# Antibody Fv design against a Streptomyces winged helix-turn-helix protein

The target is a winged helix-turn-helix domain-containing protein from an unclassified Streptomyces: MPRSLETLLGRPRAQILALLSEPASTTELAHRLNVSPPAVSQHLSVLAAAHLVDRTRHGRHVHYRQSPLGAALHTAQNDPPPHP

The starting Fv (chains numbered sequentially and prefixed H: and L:, with target residues unprefixed) is: VH: QVQLLESGGKLVKPGGSLRLSCAASGFTFREYAMIWIRQAPGKGLEWISYIFPRRSFKIYADSLMGRFTISRDNAKNSLYLQMNSLRTEDTAVYYCARLDELEEPGGVTVALFEHWGQGTLVTVSS VL: DIVMTQSPLSLPVTPGEPASISCRSSQSLVDSNGKNYLEWYLQKPGQSPQLLIYLASNRFSGVPDRFSGSGSGTDFTLKISRVEAEDAGVYYCMQSFSRYLTFGGGTKVEIK

Modelled complex:
Amino acid sequence: MPRSLETLLGRPRAQILALLSEPASTTELAHRLNVSPPAVSQHLSVLAAAHLVDRTRHGRHVHYRQSPLGAALHTAQNDPPPHP
Amino acid sequence: QVQLLESGGKLVKPGGSLRLSCAASGFTFREYAMIWIRQAPGKGLEWISYIFPRRSFKIYADSLMGRFTISRDNAKNSLYLQMNSLRTEDTAVYYCARLDELEEPGGVTVALFEHWGQGTLVTVSS
Amino acid sequence: DIVMTQSPLSLPVTPGEPASISCRSSQSLVDSNGKNYLEWYLQKPGQSPQLLIYLASNRFSGVPDRFSGSGSGTDFTLKISRVEAEDAGVYYCMQSFSRYLTFGGGTKVEIK
């Protein structure tokens, strides 16, 4: 299992980033990770401030997904580097 | 205008089964999580089950002991609750509601229920 | 589960007088940023619940300013500064702190 992103971000934020390869709401992430909604909101705020996730609002539905940067970071942890 | 309309409530004997429906209109149904909440006569509100749009992820209250199944049909804009092995304590008005999320400054998102159906009465009695 | 306890169970009020409803949670509802995940709903006779207050003290859109919420941690209060006939119904607190939402038992406000 890739652990380098967990070392950089901490385990909860790395797990959230991985789950956000598909869009999800705070409430869904809380249930999937067995953590409180406030804890998820705090992690999402940090990830959003770092530009790793994007927030989209459609009316009364708010969902998050990996940003292009977040997707690249998540993908890079799983692939060996090609060369310089 | 968001509208939710429950149907299917009726008198059922203990041990019986019943399926409730919730017809949705006025919003993009497939994008929203939906919930069933019940209210026993003279009692408070109790959540039963959530269903999320992503791969129909489902959550149930422990008190149901696996007797109820939530489902949705996005093509028909409909939410369902299949209730099995009914007991007298399941007697209640059953509401469907849309899960809304309200944003606050600082990235706080709180789950809220702005839109509810009118409810459908399920009576479980011998 | 977080247990929500409301008091009083029944509250008769003369029109124009204030009303105060208490809600207590079995554990703290405050997050690390000081936000209290406590909501208030009103269920008028024959109707489904309607949202009044979110995050302990914020009035939802369209809710009259005679409604105010306060409290922190485990103790919360909903106040109606001058009760009107349309305010009759059952008031519920709800916690949104846990992924498993729970409601209080309700407070029935009756207009005398």

All structures and effects on binding described here come from computation rather than experiment.

## Round 1: H:Tyr102, L:Pro99 and L:Ile101

Tyrosine in place of H:Leu102, proline in place of L:Arg99 and isoleucine in place of L:Leu101 are together predicted to be beneficial, giving the current lead. The proline keeps arginine's backbone hydrogen bond to His31 and trades contact with Asn34 for packing against Pro37. H:Tyr102 lies against Arg60, as leucine did, and L:101 still makes no lasting contact. No single mutation can be credited.

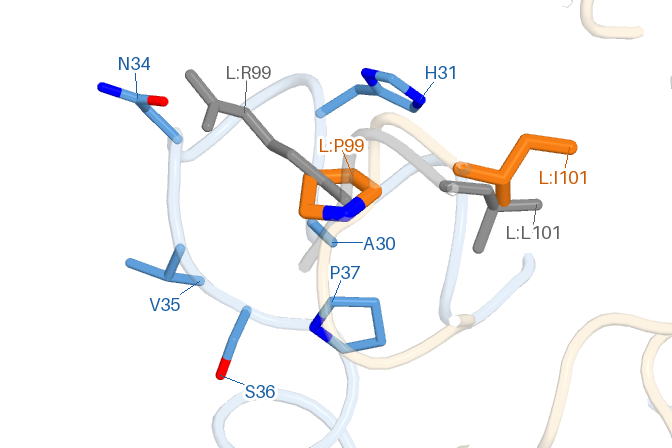
Proline at L:99 and isoleucine at L:101 are shown with His31, Asn34 and Pro37, with old side chains gray, new ones orange and target residues blue. The close-ups each come from a single predicted structure, whose polar contacts are dashed; a bond that most other predictions lack is treated as absent in the text.

## Round 2: H:Tyr54, L:Lys37 and L:Leu61

With tyrosine in place of H:Arg54, lysine in place of L:Tyr37 and leucine in place of L:Ser61, the design falls far behind in the prediction. No reliable complex emerges, so only the old contacts offer clues. H:Arg54 formed salt bridges with Glu22 and Glu28, which tyrosine cannot do, and L:Tyr37 packed against Pro38, a natural partner for an aromatic ring.

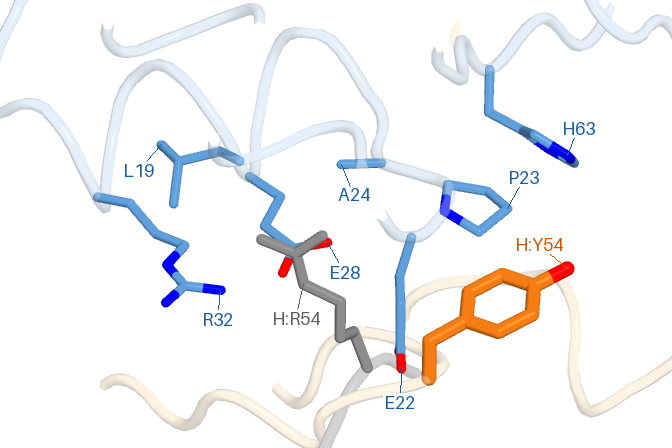
Tyrosine in place of H:Arg54 is shown with Leu19, Glu22 and Glu28.

## Round 3: H:Gln50 and L:Ile31

Glutamine in place of H:Tyr50 with isoleucine in place of L:Asp31 underperforms the current lead in silico. Neither site clearly explains this: H:50 remains marginal, and the isoleucine keeps Pro38 while adding Gln42. The cost may be indirect, since H:Arg54 loses its bonds to Glu22 and the Leu19 backbone.

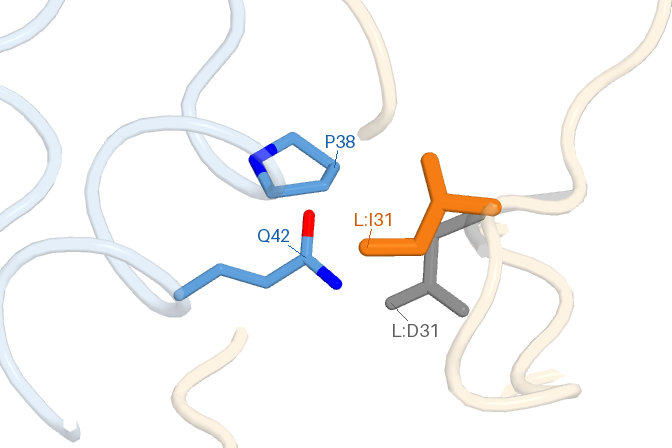
Isoleucine in place of L:Asp31 appears with Pro38 and Gln42.

## Round 4: H:Tyr57, H:Ile104 and H:Leu108

Tyrosine in place of H:Phe57, isoleucine in place of H:Glu104 and leucine in place of H:Val108 are jointly expected to help and are carried forward. H:Tyr57 stays against His31 and Arg32 but leaves Glu28, while H:Ile104 only grazes Arg60. The longer H:Leu108 packs against Ser41, which valine scarcely reached, and the H:Gly106 backbone gains a hydrogen bond to Ser45. A better-seated CDR-H3 may outweigh the lost salt bridge between H:Glu103 and Arg55.

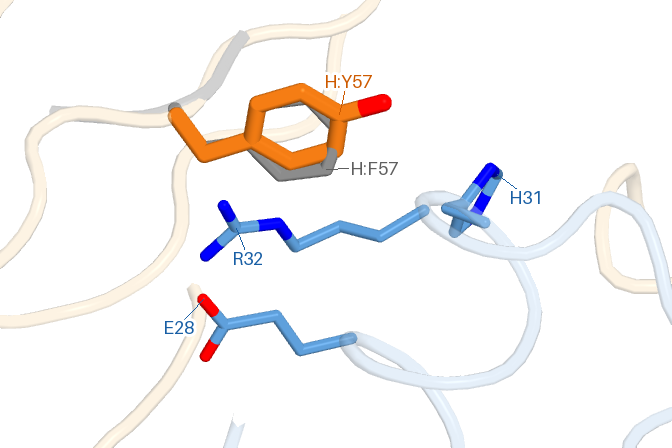
Tyrosine in place of H:Phe57 is drawn with Glu28, His31 and Arg32.

## Round 5: L:Val96 and L:Arg99

Valine in place of L:Ser96 with arginine in place of L:Pro99 comes out ahead in the prediction and becomes the current lead. The restored arginine gives up Pro37, regains its hydrogen bond to Asn34 and reaches Val35. L:Val96 merely brushes Pro37 and Pro38. Both arginine and proline have now accompanied a gain, so the preference at L:99 may depend on context.

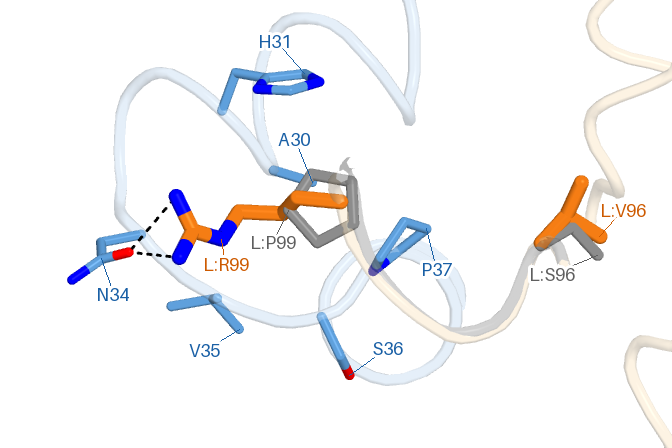
Arginine at L:99 and valine at L:96 appear with Asn34, Val35 and Pro37.

## Round 6: H:Thr31, H:Ile52, H:His55 and H:Ser109

Threonine in place of H:Glu31, isoleucine in place of H:Phe52, histidine in place of H:Arg55 and serine in place of H:Thr109 are together predicted to be strongly deleterious. H:31 loses its hydrogen bond to His58, H:52 loses Thr27 and His31, and the H:55 salt bridge to Glu22 becomes a hydrogen bond. H:Ser109 keeps threonine's bonds and adds one to Tyr64, apparently too little compensation.

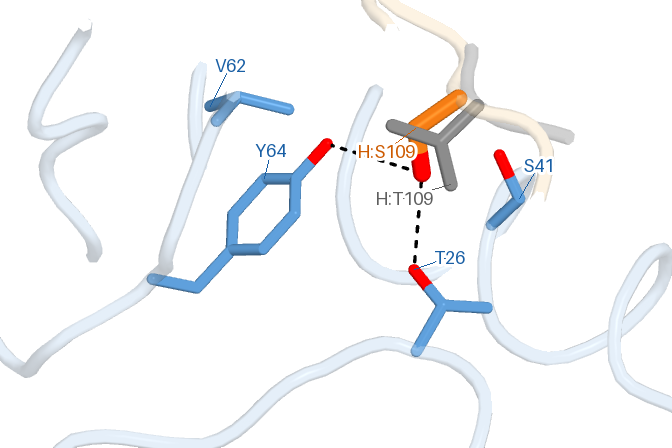
Serine in place of H:Thr109 is shown with Thr26, Ser41 and Tyr64.

## Round 7: H:Lys52, H:Glu102 and H:Gln103

The variant with lysine in place of H:Phe52, glutamate in place of H:Tyr102 and glutamine in place of H:Glu103 greatly underperforms in silico. It cannot be placed confidently on the target. Plausible causes include putting a charge where a ring covered Thr27, Glu28 and His31, and removing the H:103 charge that paired with Arg57.

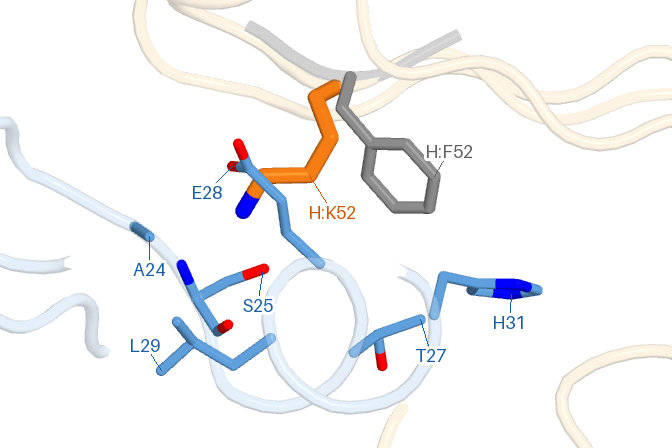
Lysine in place of H:Phe52 is overlaid on the earlier design's pose, with Thr27, Glu28 and His31.

## Round 8: H:Tyr55 and H:Gln109

Tyrosine in place of H:Arg55 with glutamine in place of H:Thr109 is expected to hurt. The glutamine preserves the bonds to Thr26 and Ser41 and adds contacts with Val62 and Tyr64. The tyrosine hydrogen-bonds to Glu22 but cannot form arginine's salt bridge, suggesting that charge matters more here than extra contact.

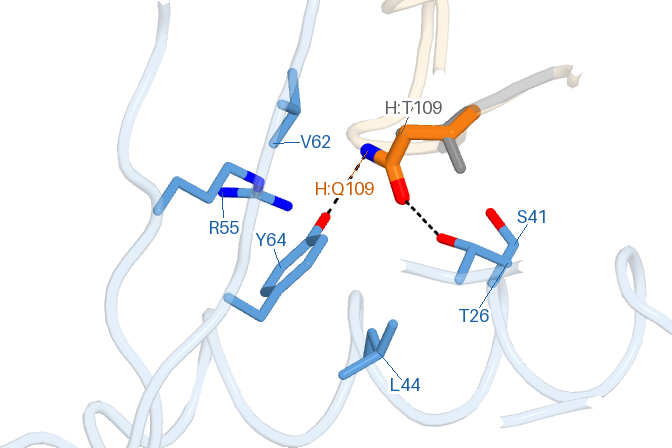
Glutamine in place of H:Thr109 appears with Thr26, Ser41, Val62 and Tyr64.

## Round 9: H:Phe57 and H:Thr58

Phenylalanine in place of H:Tyr57 with threonine in place of H:Lys58 is predicted to be neutral, and the current lead stands. Either ring rests against His31 and Arg32, with phenylalanine also reaching Glu28, while H:58 stays out of contact. The tyrosine hydroxyl therefore seems dispensable in this background.

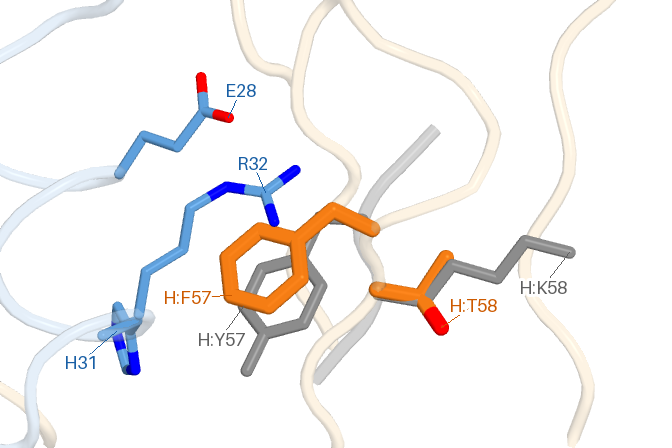
Phenylalanine at H:57 and threonine at H:58 are drawn with Glu28, His31 and Arg32.

## Round 10: H:Gln111, L:Ser96, L:Gly98 and L:Pro99

Glutamine in place of H:Ala111, serine in place of L:Val96, glycine in place of L:Ser98 and proline in place of L:Arg99 come out far behind in the prediction. Proline retains only the backbone bond to His31, without arginine's contacts or its own packing from round 1. The other sites remain peripheral. The adjacent glycine may loosen CDR-L3, though the contacts do not establish this.

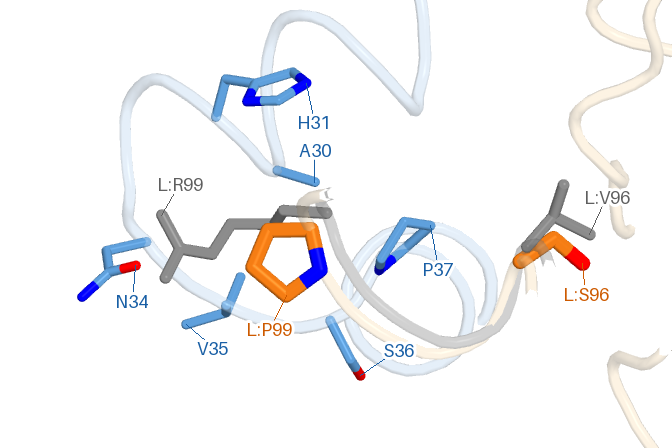
Proline at L:99 and serine at L:96 are shown with Ala30, His31 and Pro37.

## Round 11: H:Asp55, H:Ser101 and L:Ile97

Aspartate in place of H:Arg55, serine in place of H:Glu101 and isoleucine in place of L:Phe97 are together expected to hurt severely. H:55 switches its salt bridge from Glu22 to Arg32. H:Ser101 keeps the backbone bonds to His61 and Val62 but seems too short to reproduce glutamate's hydrogen bonds to Thr27. L:97 loses its hold on Pro38, so several patches change at once.

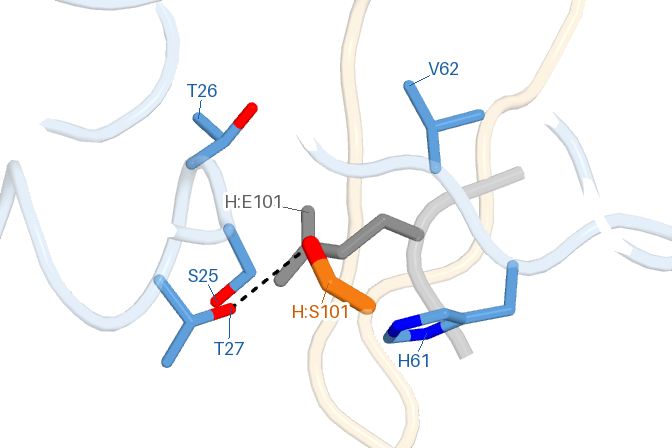
Serine in place of H:Glu101 appears with Thr27, His61 and Val62.

## Round 12: H:His54, H:Glu100, H:Ala102 and L:Trp99

With histidine in place of H:Arg54, glutamate in place of H:Asp100, alanine in place of H:Tyr102 and tryptophan in place of L:Arg99, the design outperforms the current lead in silico and replaces it. One methylene longer than aspartate, H:Glu100 gains a salt bridge to Arg60 and packs against His61, a plausible contribution. H:His54 settles against Pro23, which arginine, by now without its salt bridges, only skimmed. Alanine still contacts Arg60, and tryptophan covers Ala30 and His31 without arginine's hydrogen bonds.

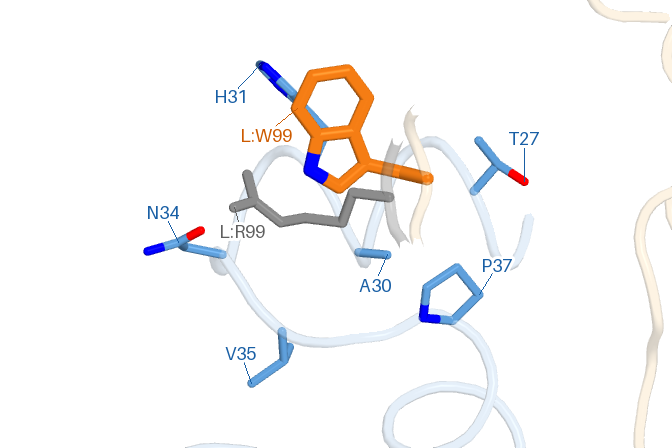
Tryptophan in place of L:Arg99 is drawn with Ala30, His31 and Asn34.

## Round 13: H:Ser31, H:Arg57 and L:Glu97

Serine in place of H:Glu31, arginine in place of H:Tyr57 and glutamate in place of L:Phe97 are predicted to be highly deleterious as a set. Serine preserves the contacts with His58 and His61, making the other sites likelier causes. H:Arg57 pairs with Glu28 but abandons His31 and brings positive charge close to Arg32. L:Glu97 hardly engages Ser36 and Pro38, where the ring had packed.

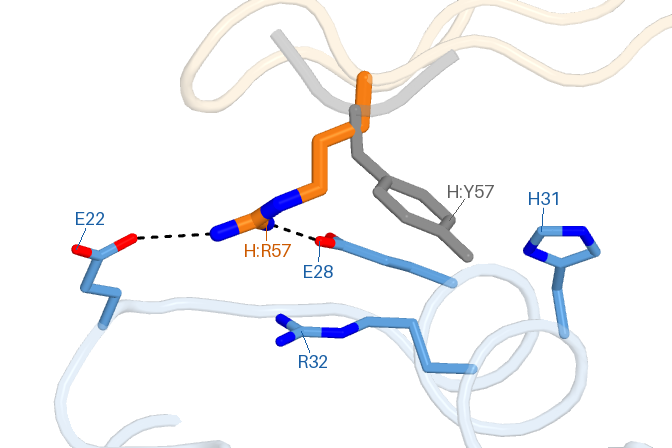
Arginine in place of H:Tyr57 is shown with Glu28, His31 and Arg32.

## Round 14: H:Thr59, H:Arg106, H:Ser107 and H:Phe112

Threonine in place of H:Ile59, arginine in place of H:Gly106, serine in place of H:Gly107 and phenylalanine in place of H:Leu112 underperform in silico by a wide margin. H:Thr59 and H:Ser107 add hydrogen bonds to His31 and Arg55, respectively, and H:112 stays marginal. However, H:106 loses its backbone bond to Ser45, and H:Glu100 its salt bridge to Arg60. The glycines may permit a loop shape that larger residues disfavor.

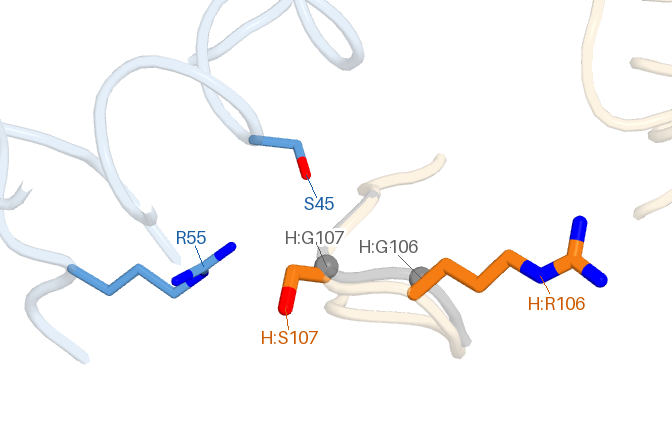
Arginine at H:106 and serine at H:107 appear with Ser45 and Arg55.

## Round 15: H:Tyr100 and H:Ile101

Tyrosine in place of H:Glu100 with isoleucine in place of H:Glu101 comes out far behind in the prediction. No dependable binding geometry is found. The mutations remove the carboxylates that engaged Arg60 and Thr27, probably depriving CDR-H3 of its polar anchors.

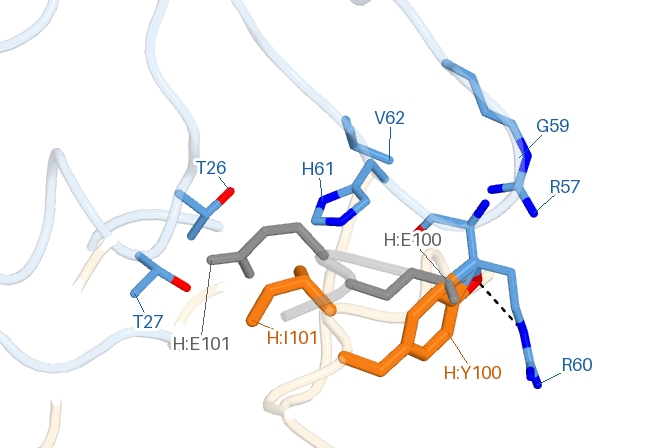
Tyrosine at H:100 and isoleucine at H:101 are drawn with Thr27, Arg60 and His61.

## The final design and the target's preferences

The best design is the round 12 lead, built through rounds 1, 4, 5 and 12. It far outperforms the starting Fv in silico, and its interface is predicted with confidence.

Its sequence is: VH: QVQLLESGGKLVKPGGSLRLSCAASGFTFREYAMIWIRQAPGKGLEWISYIFPHRSYKIYADSLMGRFTISRDNAKNSLYLQMNSLRTEDTAVYYCARLEEAEIPGGLTVALFEHWGQGTLVTVSS VL: DIVMTQSPLSLPVTPGEPASISCRSSQSLVDSNGKNYLEWYLQKPGQSPQLLIYLASNRFSGVPDRFSGSGSGTDFTLKISRVEAEDAGVYYCMQVFSWYITFGGGTKVEIK

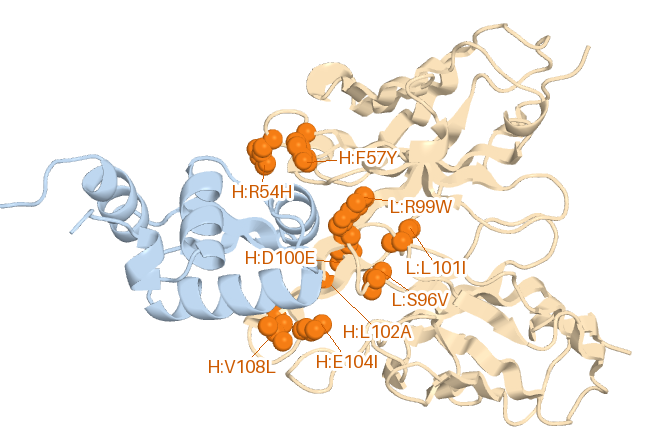
The final complex shows the target in pale blue and the binder in pale orange, with side chains that differ from the start as orange spheres.

Because mutations always came in groups, preferences at single positions are inferences. The predictions favor an acidic CDR-H3: H:Glu100 and H:Glu114 pair with Arg60, H:Glu103 pairs with Arg57, and H:Glu101 hydrogen-bonds to Thr27. Further along that loop, they favor glycines at H:106 and H:107, whose backbones bond to Ser45 and Arg55, and leucine at H:108 against Ser41. H:102 appears to need no bulk.

Around the target's Thr27 to Arg32, they favor aromatic rings at H:52 and H:57, with H:Arg55 supplying a positive partner for Glu22. Pro38 is best matched by the rings of L:Tyr37 and L:Phe97. L:99 accepts varied side chains, and each favored design has it packed against Ala30 and His31.

The predictions disfavor replacing those rings with charged residues, removing the interfacial CDR-H3 carboxylates or the charge at H:55, and enlarging the two glycines. New hydrogen bonds elsewhere are not expected to repay such losses.